A tyrosine, the next-to-last residue of the chain, marks the binding site on this DUF4402 domain-containing protein from Bacteroidota. The binder is a nanobody whose CDR3 pairs with the target strand leading up to that tyrosine. All structures and outcomes here are computed, and none has been tested by experiment. Numbering runs sequentially along each chain, without an antibody scheme.

Target: MKLKCLFAVIMLLLAAQTFRAQGQDMMYVEILNPFNFGKVAVTGWSGSVSIQVANGNFNRLATGDVVLKDVGYYSPATIQISLDKRAKNYKLTQIVPPNQVTLTRQSGSQTITISNITYWPVPNYHLLKHNPLTIYLGGTIQLSDYLTNPGGIYNGTMALTIVYE

Starting nanobody: QVQLQESGGGLVQAGGSLRLSCAASGTTVSDNSMGWYRQAPGKEREFVAAILPNGNTLYADSVKGRFTISRDNAKNTVYLQMNSLKPEDTAVYYCAVLTITIGARNPQFYWGQGTQVTVSS

Computed backbone of the complex, before any changes:
Amino acid sequence: MKLKCLFAVIMLLLAAQTFRAQGQDMMYVEILNPFNFGKVAVTGWSGSVSIQVANGNFNRLATGDVVLKDVGYYSPATIQISLDKRAKNYKLTQIVPPNQVTLTRQSGSQTITISNITYWPVPNYHLLKHNPLTIYLGGTIQLSDYLTNPGGIYNGTMALTIVYE
Amino acid sequence: QVQLQESGGGLVQAGGSLRLSCAASGTTVSDNSMGWYRQAPGKEREFVAAILPNGNTLYADSVKGRFTISRDNAKNTVYLQMNSLKPEDTAVYYCAVLTITIGARNPQFYWGQGTQVTVSS
Repeated sequence: MKLKCLFAVIMLLLAAQTFRAQGQDMMYVEILNPFNFGKVAVTGWSGSVSIQVANGNFNRLATGDVVLKDVGYYSPATIQISLDKRAKNYKLTQIVPPNQVTLTRQSGSQTITISNITYWPVPNYHLLKHNPLTIYLGGTIQLSDYLTNPGGIYNGTMALTIVYE
Repeated sequence: QVQLQESGGGLVQAGGSLRLSCAASGTTVSDNSMGWYRQAPGKEREFVAAILPNGNTLYADSVKGRFTISRDNAKNTVYLQMNSLKPEDTAVYYCAVLTITIGARNPQFYWGQGTQVTVSS
């Protein structure tokens, strides 16, 4: 029996954006790093890869028929929230990620779905003019085979609900 | 261009009810998390309620059980049903979009002009 090893590097690109609330100064959201699930192999029928973020630590875990490869890097998605120099300070009290996000492969029509989206650090935060907030996002992808879930770069958007005061 | 227009505020006696409306244009309420905030004179703005695209709701502890957020997708309108009103609920109430979309180019963060709610004792 030969192990069928498929190496996949999955990167999810999210664009930086600027937004403004009426009667308030600007808040910027930048993406510092995309999700990078690193190199993995599917040795049978299916499994998952998770990037977990907790207490300033990042872990990559696999389930089922997925084997993690140590060659190369992995990372959580990393976003930075900052304020315009003329903004007032905010208190961010909740961040609610979506249940899942489906992203499309840059060089094809294949999709991949991220679920169990988590983040660190958890609120409350005081977002100050000269003290940007860095948030790390974790998540899980399901993998079945190379033809269904080829490696590569997947693009899309993620909608976060932000409760701020 | 996104616009949010609140209505339905007014003067009401303690224990009474009001229903606030937020008519949206330039965005679709069912595609966003929509919410209500309030600001009383001399106080910081506080969160009241939100409704997410999947229909799930969030409430501040101070209003749970008394206020209900809802939406009518056909009218592109969000509602706040306020029951058992207290003098402490006196404030200007604002409708807001609470979604930021990472990966999109357009701003996502909007407020309405506000509607006054006054609860007399």

Once S33->I is introduced in CDR1, the nanobody is predicted to become a much weaker binder. The serine rests on target T161 and hydrogen-bonds to it. Isoleucine is bulkier and cannot make that bond, which may be why the mutant finds no reliable binding position.

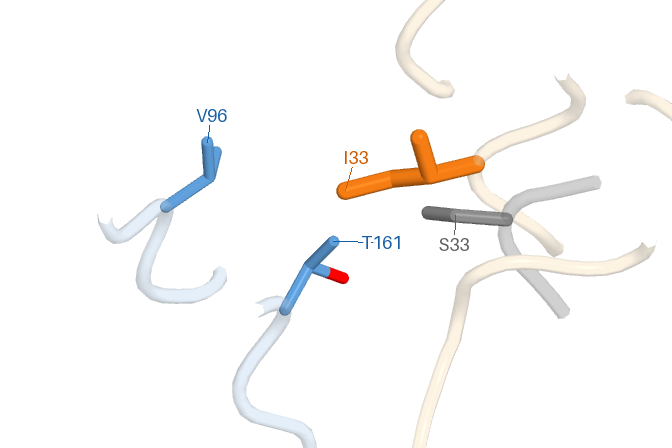
S33->I near target V96 and T161, with the old side chain gray, the new one orange and target residues blue. Each close-up shows one of several predicted models, with close polar atoms joined by dashes; some don't hold up in repeat predictions, and the text doesn't count them.

L98->T in CDR3 seems to diminish predicted affinity. The leucine's backbone pairs with target I162, whereas threonine only grazes T161 and I162. Binder W111 also loses its hydrogen bond to target Y164, suggesting that the strand sits less snugly.

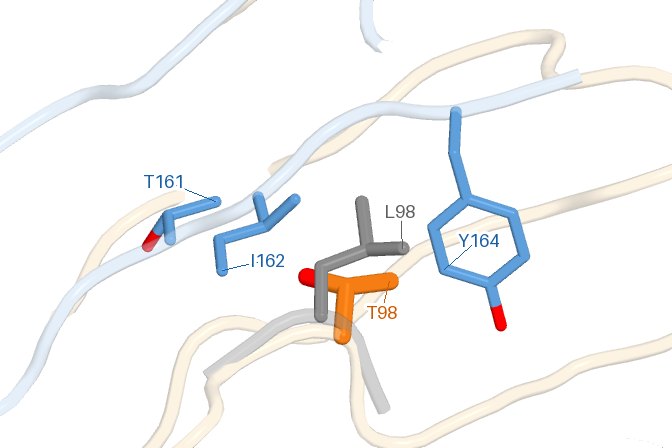
L98->T with target T161, I162 and Y164.

The predicted effect of I100->S, G103->R and A104->T on affinity is strongly detrimental. No dependable complex emerges. Serine gives up the hydrophobic side chain that covers target V29 and I162, and arginine adds bulk where glycine's backbone bonds to target A15. The alanine has little contact to lose, but no change can be blamed alone.

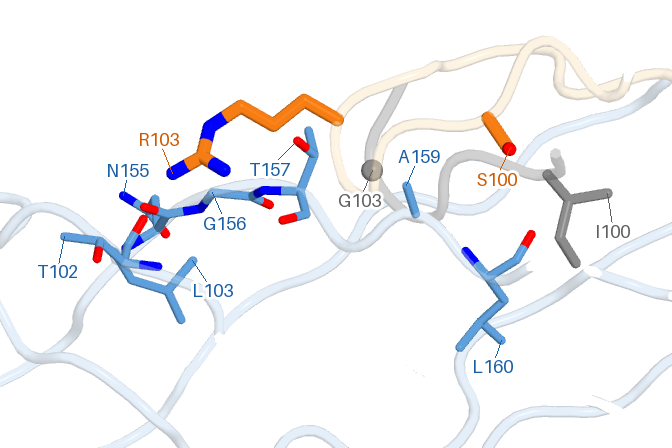
I100->S and G103->R overlaid on the earlier pose, near target T157, A159 and L160.

Should N106->P, Q108->A and F109->S be adopted, the target is expected to be held far more weakly. The first two CDR3 residues only brush the target, while the phenylalanine lies against its F19, R20, A21 and Y164. Losing that ring is a plausible cause, though the mutant's placement is too uncertain to tell.

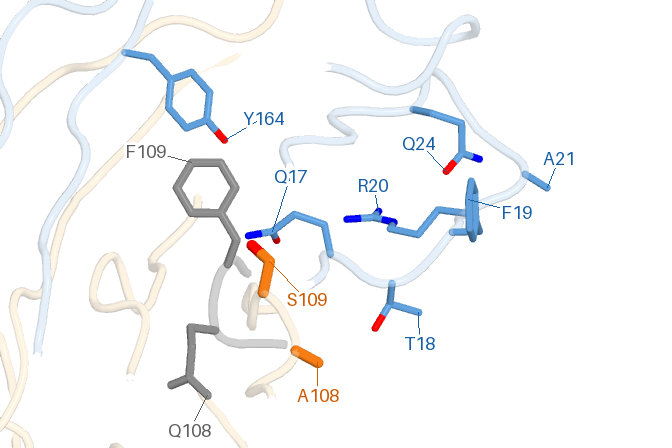
F109->S and Q108->A near target F19, R20, A21 and Y164.

The prediction for Y110->I, at the end of CDR3, places it above the best design so far. Tyrosine skims target R20 and Q22, and isoleucine skims Q24, so direct contacts explain little. The benefit may be indirect, as binder F109 now reaches target D25 and binder L52 reaches T161. The change is carried forward.

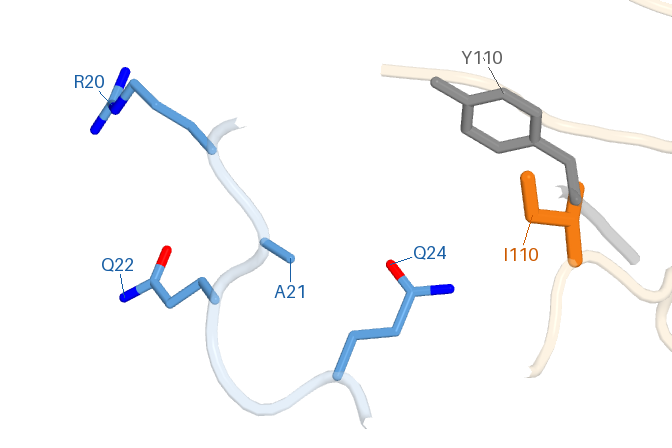
Y110->I with target R20, A21, Q22 and Q24.

The modelled outcome of V97->T, P107->V and F109->L for engagement of the target is an improvement. Position 97 gains a backbone hydrogen bond to target Y164. Valine at 107 has the backbone NH that proline lacks, and pairs with target M27. Leucine at 109 trades a bond with target Q24 for backbone pairing with D25 and nestles against M27, Y90 and Y164. CDR3 thus appears to pair with a second target strand, and binder L98 now also leans on I162 and V163. The credit cannot be divided, and all three changes are kept.

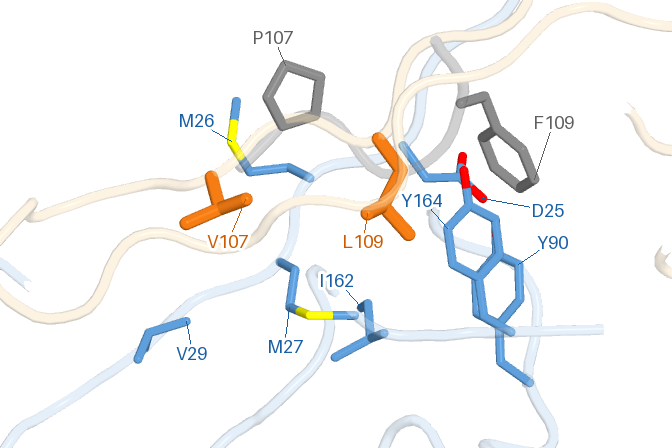
F109->L and P107->V with target D25, M27, Y90 and Y164.

With L58->T, L98->E and I102->L introduced, the nanobody is predicted to bind far more weakly. It has no trustworthy position on the target. Glutamate puts a charge where leucine meets the nonpolar target I162 and V163, a likely penalty. The shortened CDR2 residue and the reshaped side chain at 102, previously among target I31, I79, M158 and L160, may contribute too.

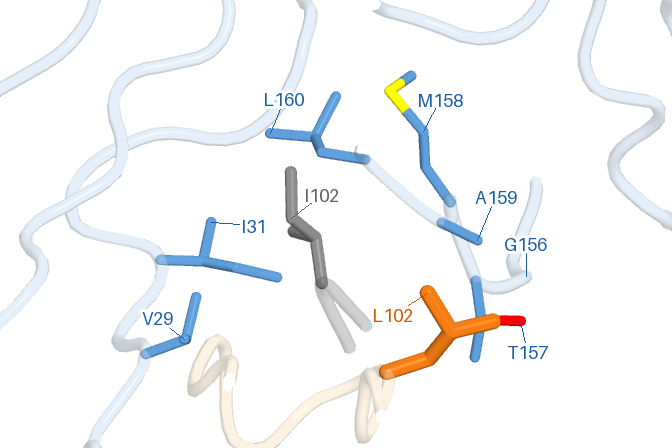
I102->L overlaid on the earlier pose, near target I31, M158 and L160.

S33->T, T101->S and L109->V together seem to cut predicted affinity sharply. Threonine at 33 preserves the bond to target T161, but serine at 101 no longer rests on T157. Valine at 109 keeps its pairing with target D25 and its contact with Y164, yet falls short of M27 and Y90. Thinner packing at these two CDR3 positions may explain the loss.

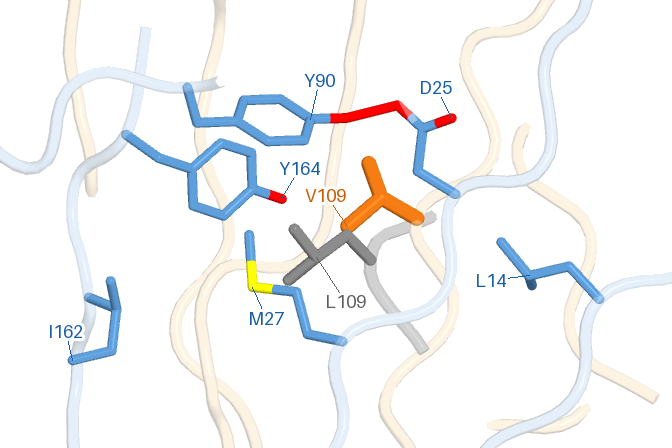
L109->V with target D25, M27, Y90 and Y164.

The expected effect of I102->F on affinity is detrimental. The backbone still pairs with target M158, and the ring reaches V29 and L137 while leaving I31. Contact remains extensive, so this hydrophobic pocket may simply fit isoleucine's shape better.

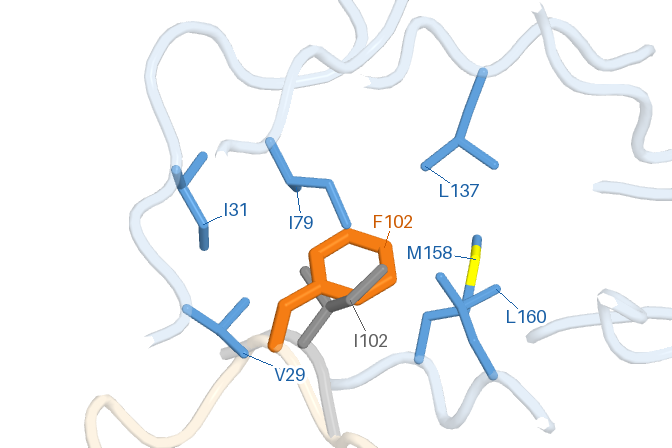
I102->F among target V29, I31, I79, L137, M158 and L160.

If G103->S is adopted, the target is predicted to be held much more weakly. Glycine now only brushes target I31 and T157, while serine rests on T157 and makes a backbone bond to A15. These added contacts do not explain the loss. The loop may need a backbone shape that glycine adopts most easily.

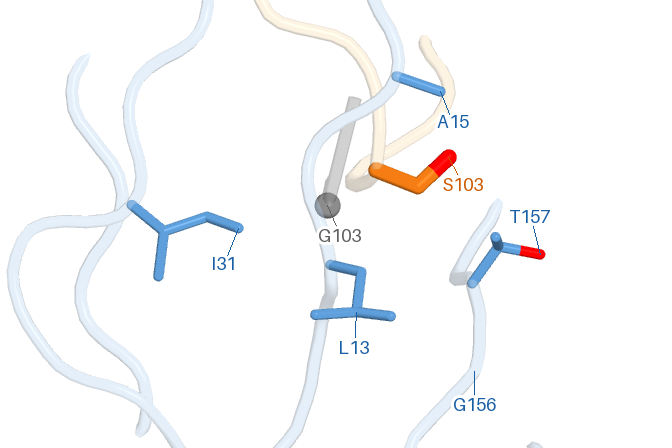
G103->S with target A15, I31 and T157.

The prediction places T101->Q about level with the best design so far. Threonine lies against target T157, whereas glutamine hydrogen-bonds to it and rests on A159. Next door, binder I100 exchanges contact with target L160 for M27. Gains and losses apparently balance, and threonine stays.

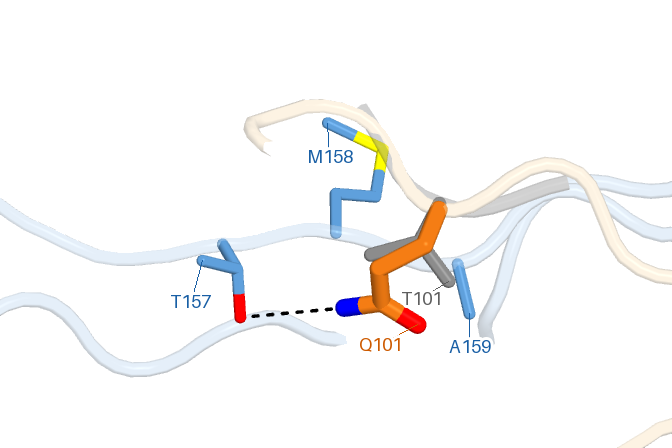
T101->Q with target T157, M158 and A159.

The computed outcome of T101->I, G103->F and R105->S is a large loss of engagement. Isoleucine rests on target A159, and phenylalanine takes over the contact with T157. Position 105 makes only glancing contacts before and after. The binder shifts, losing the T97 bond to target Y164 and the L98 packing on I162 and V163. Replacing the glycine is again a suspect, though it is not isolated here.

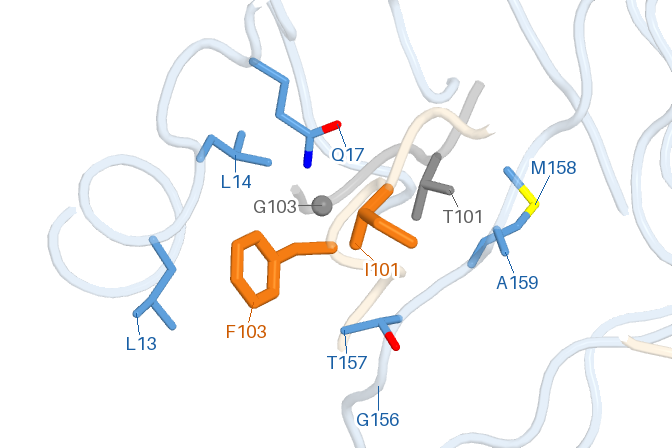
T101->I and G103->F near target T157, M158 and A159.

Once L58->Q is introduced in CDR2, the nanobody becomes a much weaker binder in the prediction. Leucine lightly touches target Q94, V96 and V163, and glutamine makes a hydrogen bond to Q94. Meanwhile binder L98 slips from target I162 and V163 toward Y164. The new bond seems a poor trade for that nonpolar packing.

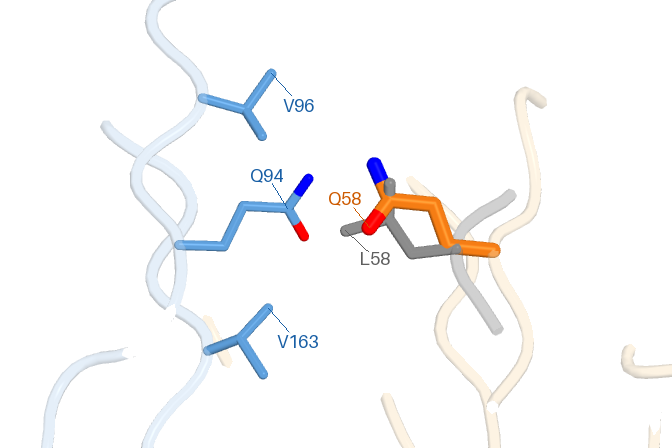
L58->Q with target Q94, V96 and V163.

L52->T, G103->W and I110->V appear to reduce predicted affinity greatly. Threonine in CDR2 loses leucine's hold on target V96 and hardly reaches T161. Tryptophan spreads over target I31, G156 and T157, while binder T101 loses T157. Position 110 remains peripheral. Either lost CDR2 packing or a crowded loop could be responsible.

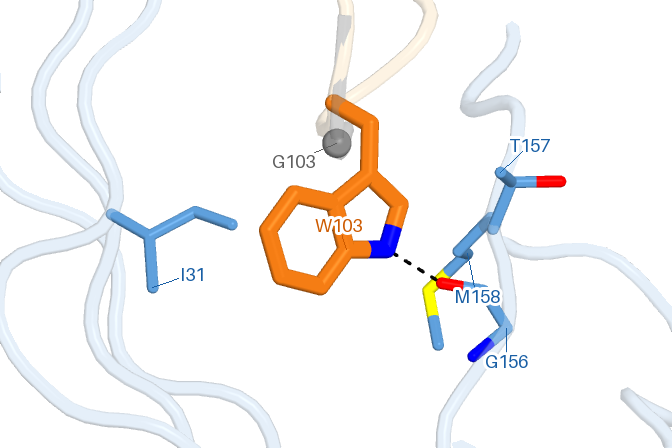
G103->W with target I31, G156, T157 and M158.

The modelled effect of L52->F on affinity is severely detrimental. The ring meets target V96 and T161 just as leucine does. However, binder L98 leaves target I162 and V163, and binder W111 leaves Q24, so the extra bulk may disturb how the nanobody sits.

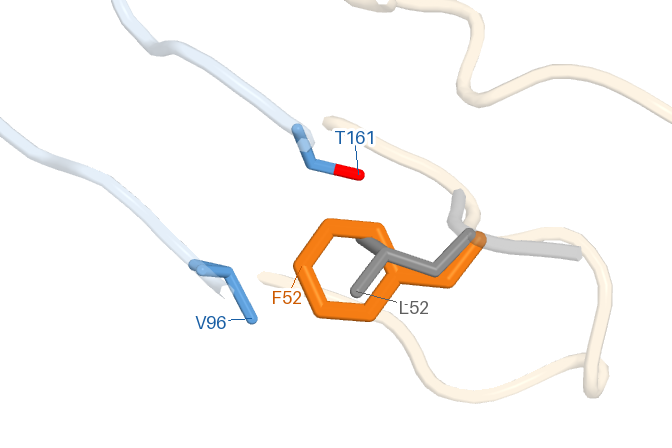
L52->F with target V96 and T161.

Should N106->P, V107->P and L109->S be adopted, the target is expected to be held far more weakly. Position 106 moves from target M26 and Y28 to Q17. Proline at 107 cannot donate a backbone bond and loses target M27, while serine at 109 abandons D25, M27, Y90 and Y164 for F19 and R20. The binder shifts and the second strand pairing disappears, probably a major part of the loss.

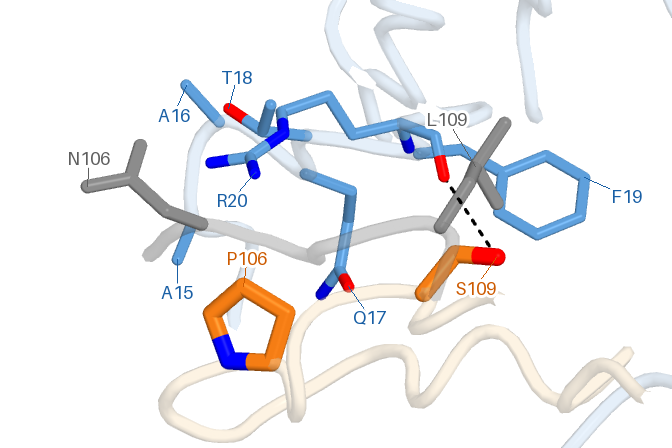
L109->S and N106->P near target Q17, F19 and R20, with the old binder overlaid on the new pose.

The best design overall carries V97->T, P107->V, F109->L and Y110->I. It is predicted to bind far better than the starting nanobody, and its interface is modelled with confidence.

Final nanobody: QVQLQESGGGLVQAGGSLRLSCAASGTTVSDNSMGWYRQAPGKEREFVAAILPNGNTLYADSVKGRFTISRDNAKNTVYLQMNSLKPEDTAVYYCATLTITIGARNVQLIWGQGTQVTVSS

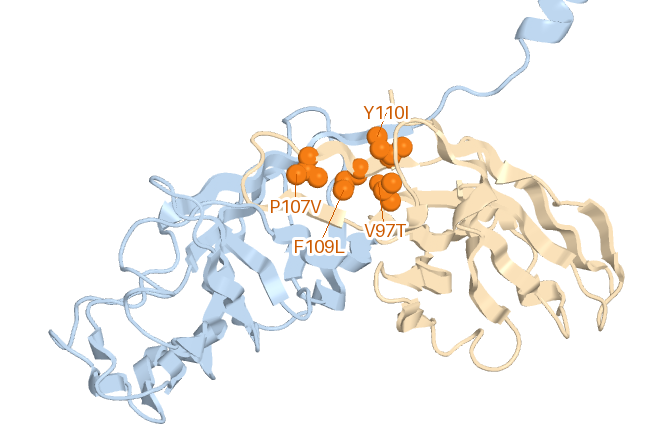
The final complex, with the target pale blue, the binder pale orange and changed side chains as orange spheres.

The predictions favor a CDR3 that pairs with two target strands: binder L98, I100 and I102 along target I162, L160 and M158, and binder V107, L109 and W111 along target M27, D25 and G23. The side chains at 98, 100, 102 and 109 are best kept aliphatic, with isoleucine preferred to phenylalanine at 102. Target Y164 is surrounded by binder Y37, T97, L109 and W111, with F47 alongside on target V163 and E165.

Around this core, the favored binder has a small hydroxyl side chain at 33 for target T161, leucines at 52 and 58, glycine at 103 and isoleucine at 110, while 101 accepts threonine or glutamine. The predictions argue against proline at 107, small or polar replacements in the hydrophobic core, extra bulk at 52 or 103, and new hydrogen bonds that come at the expense of packing.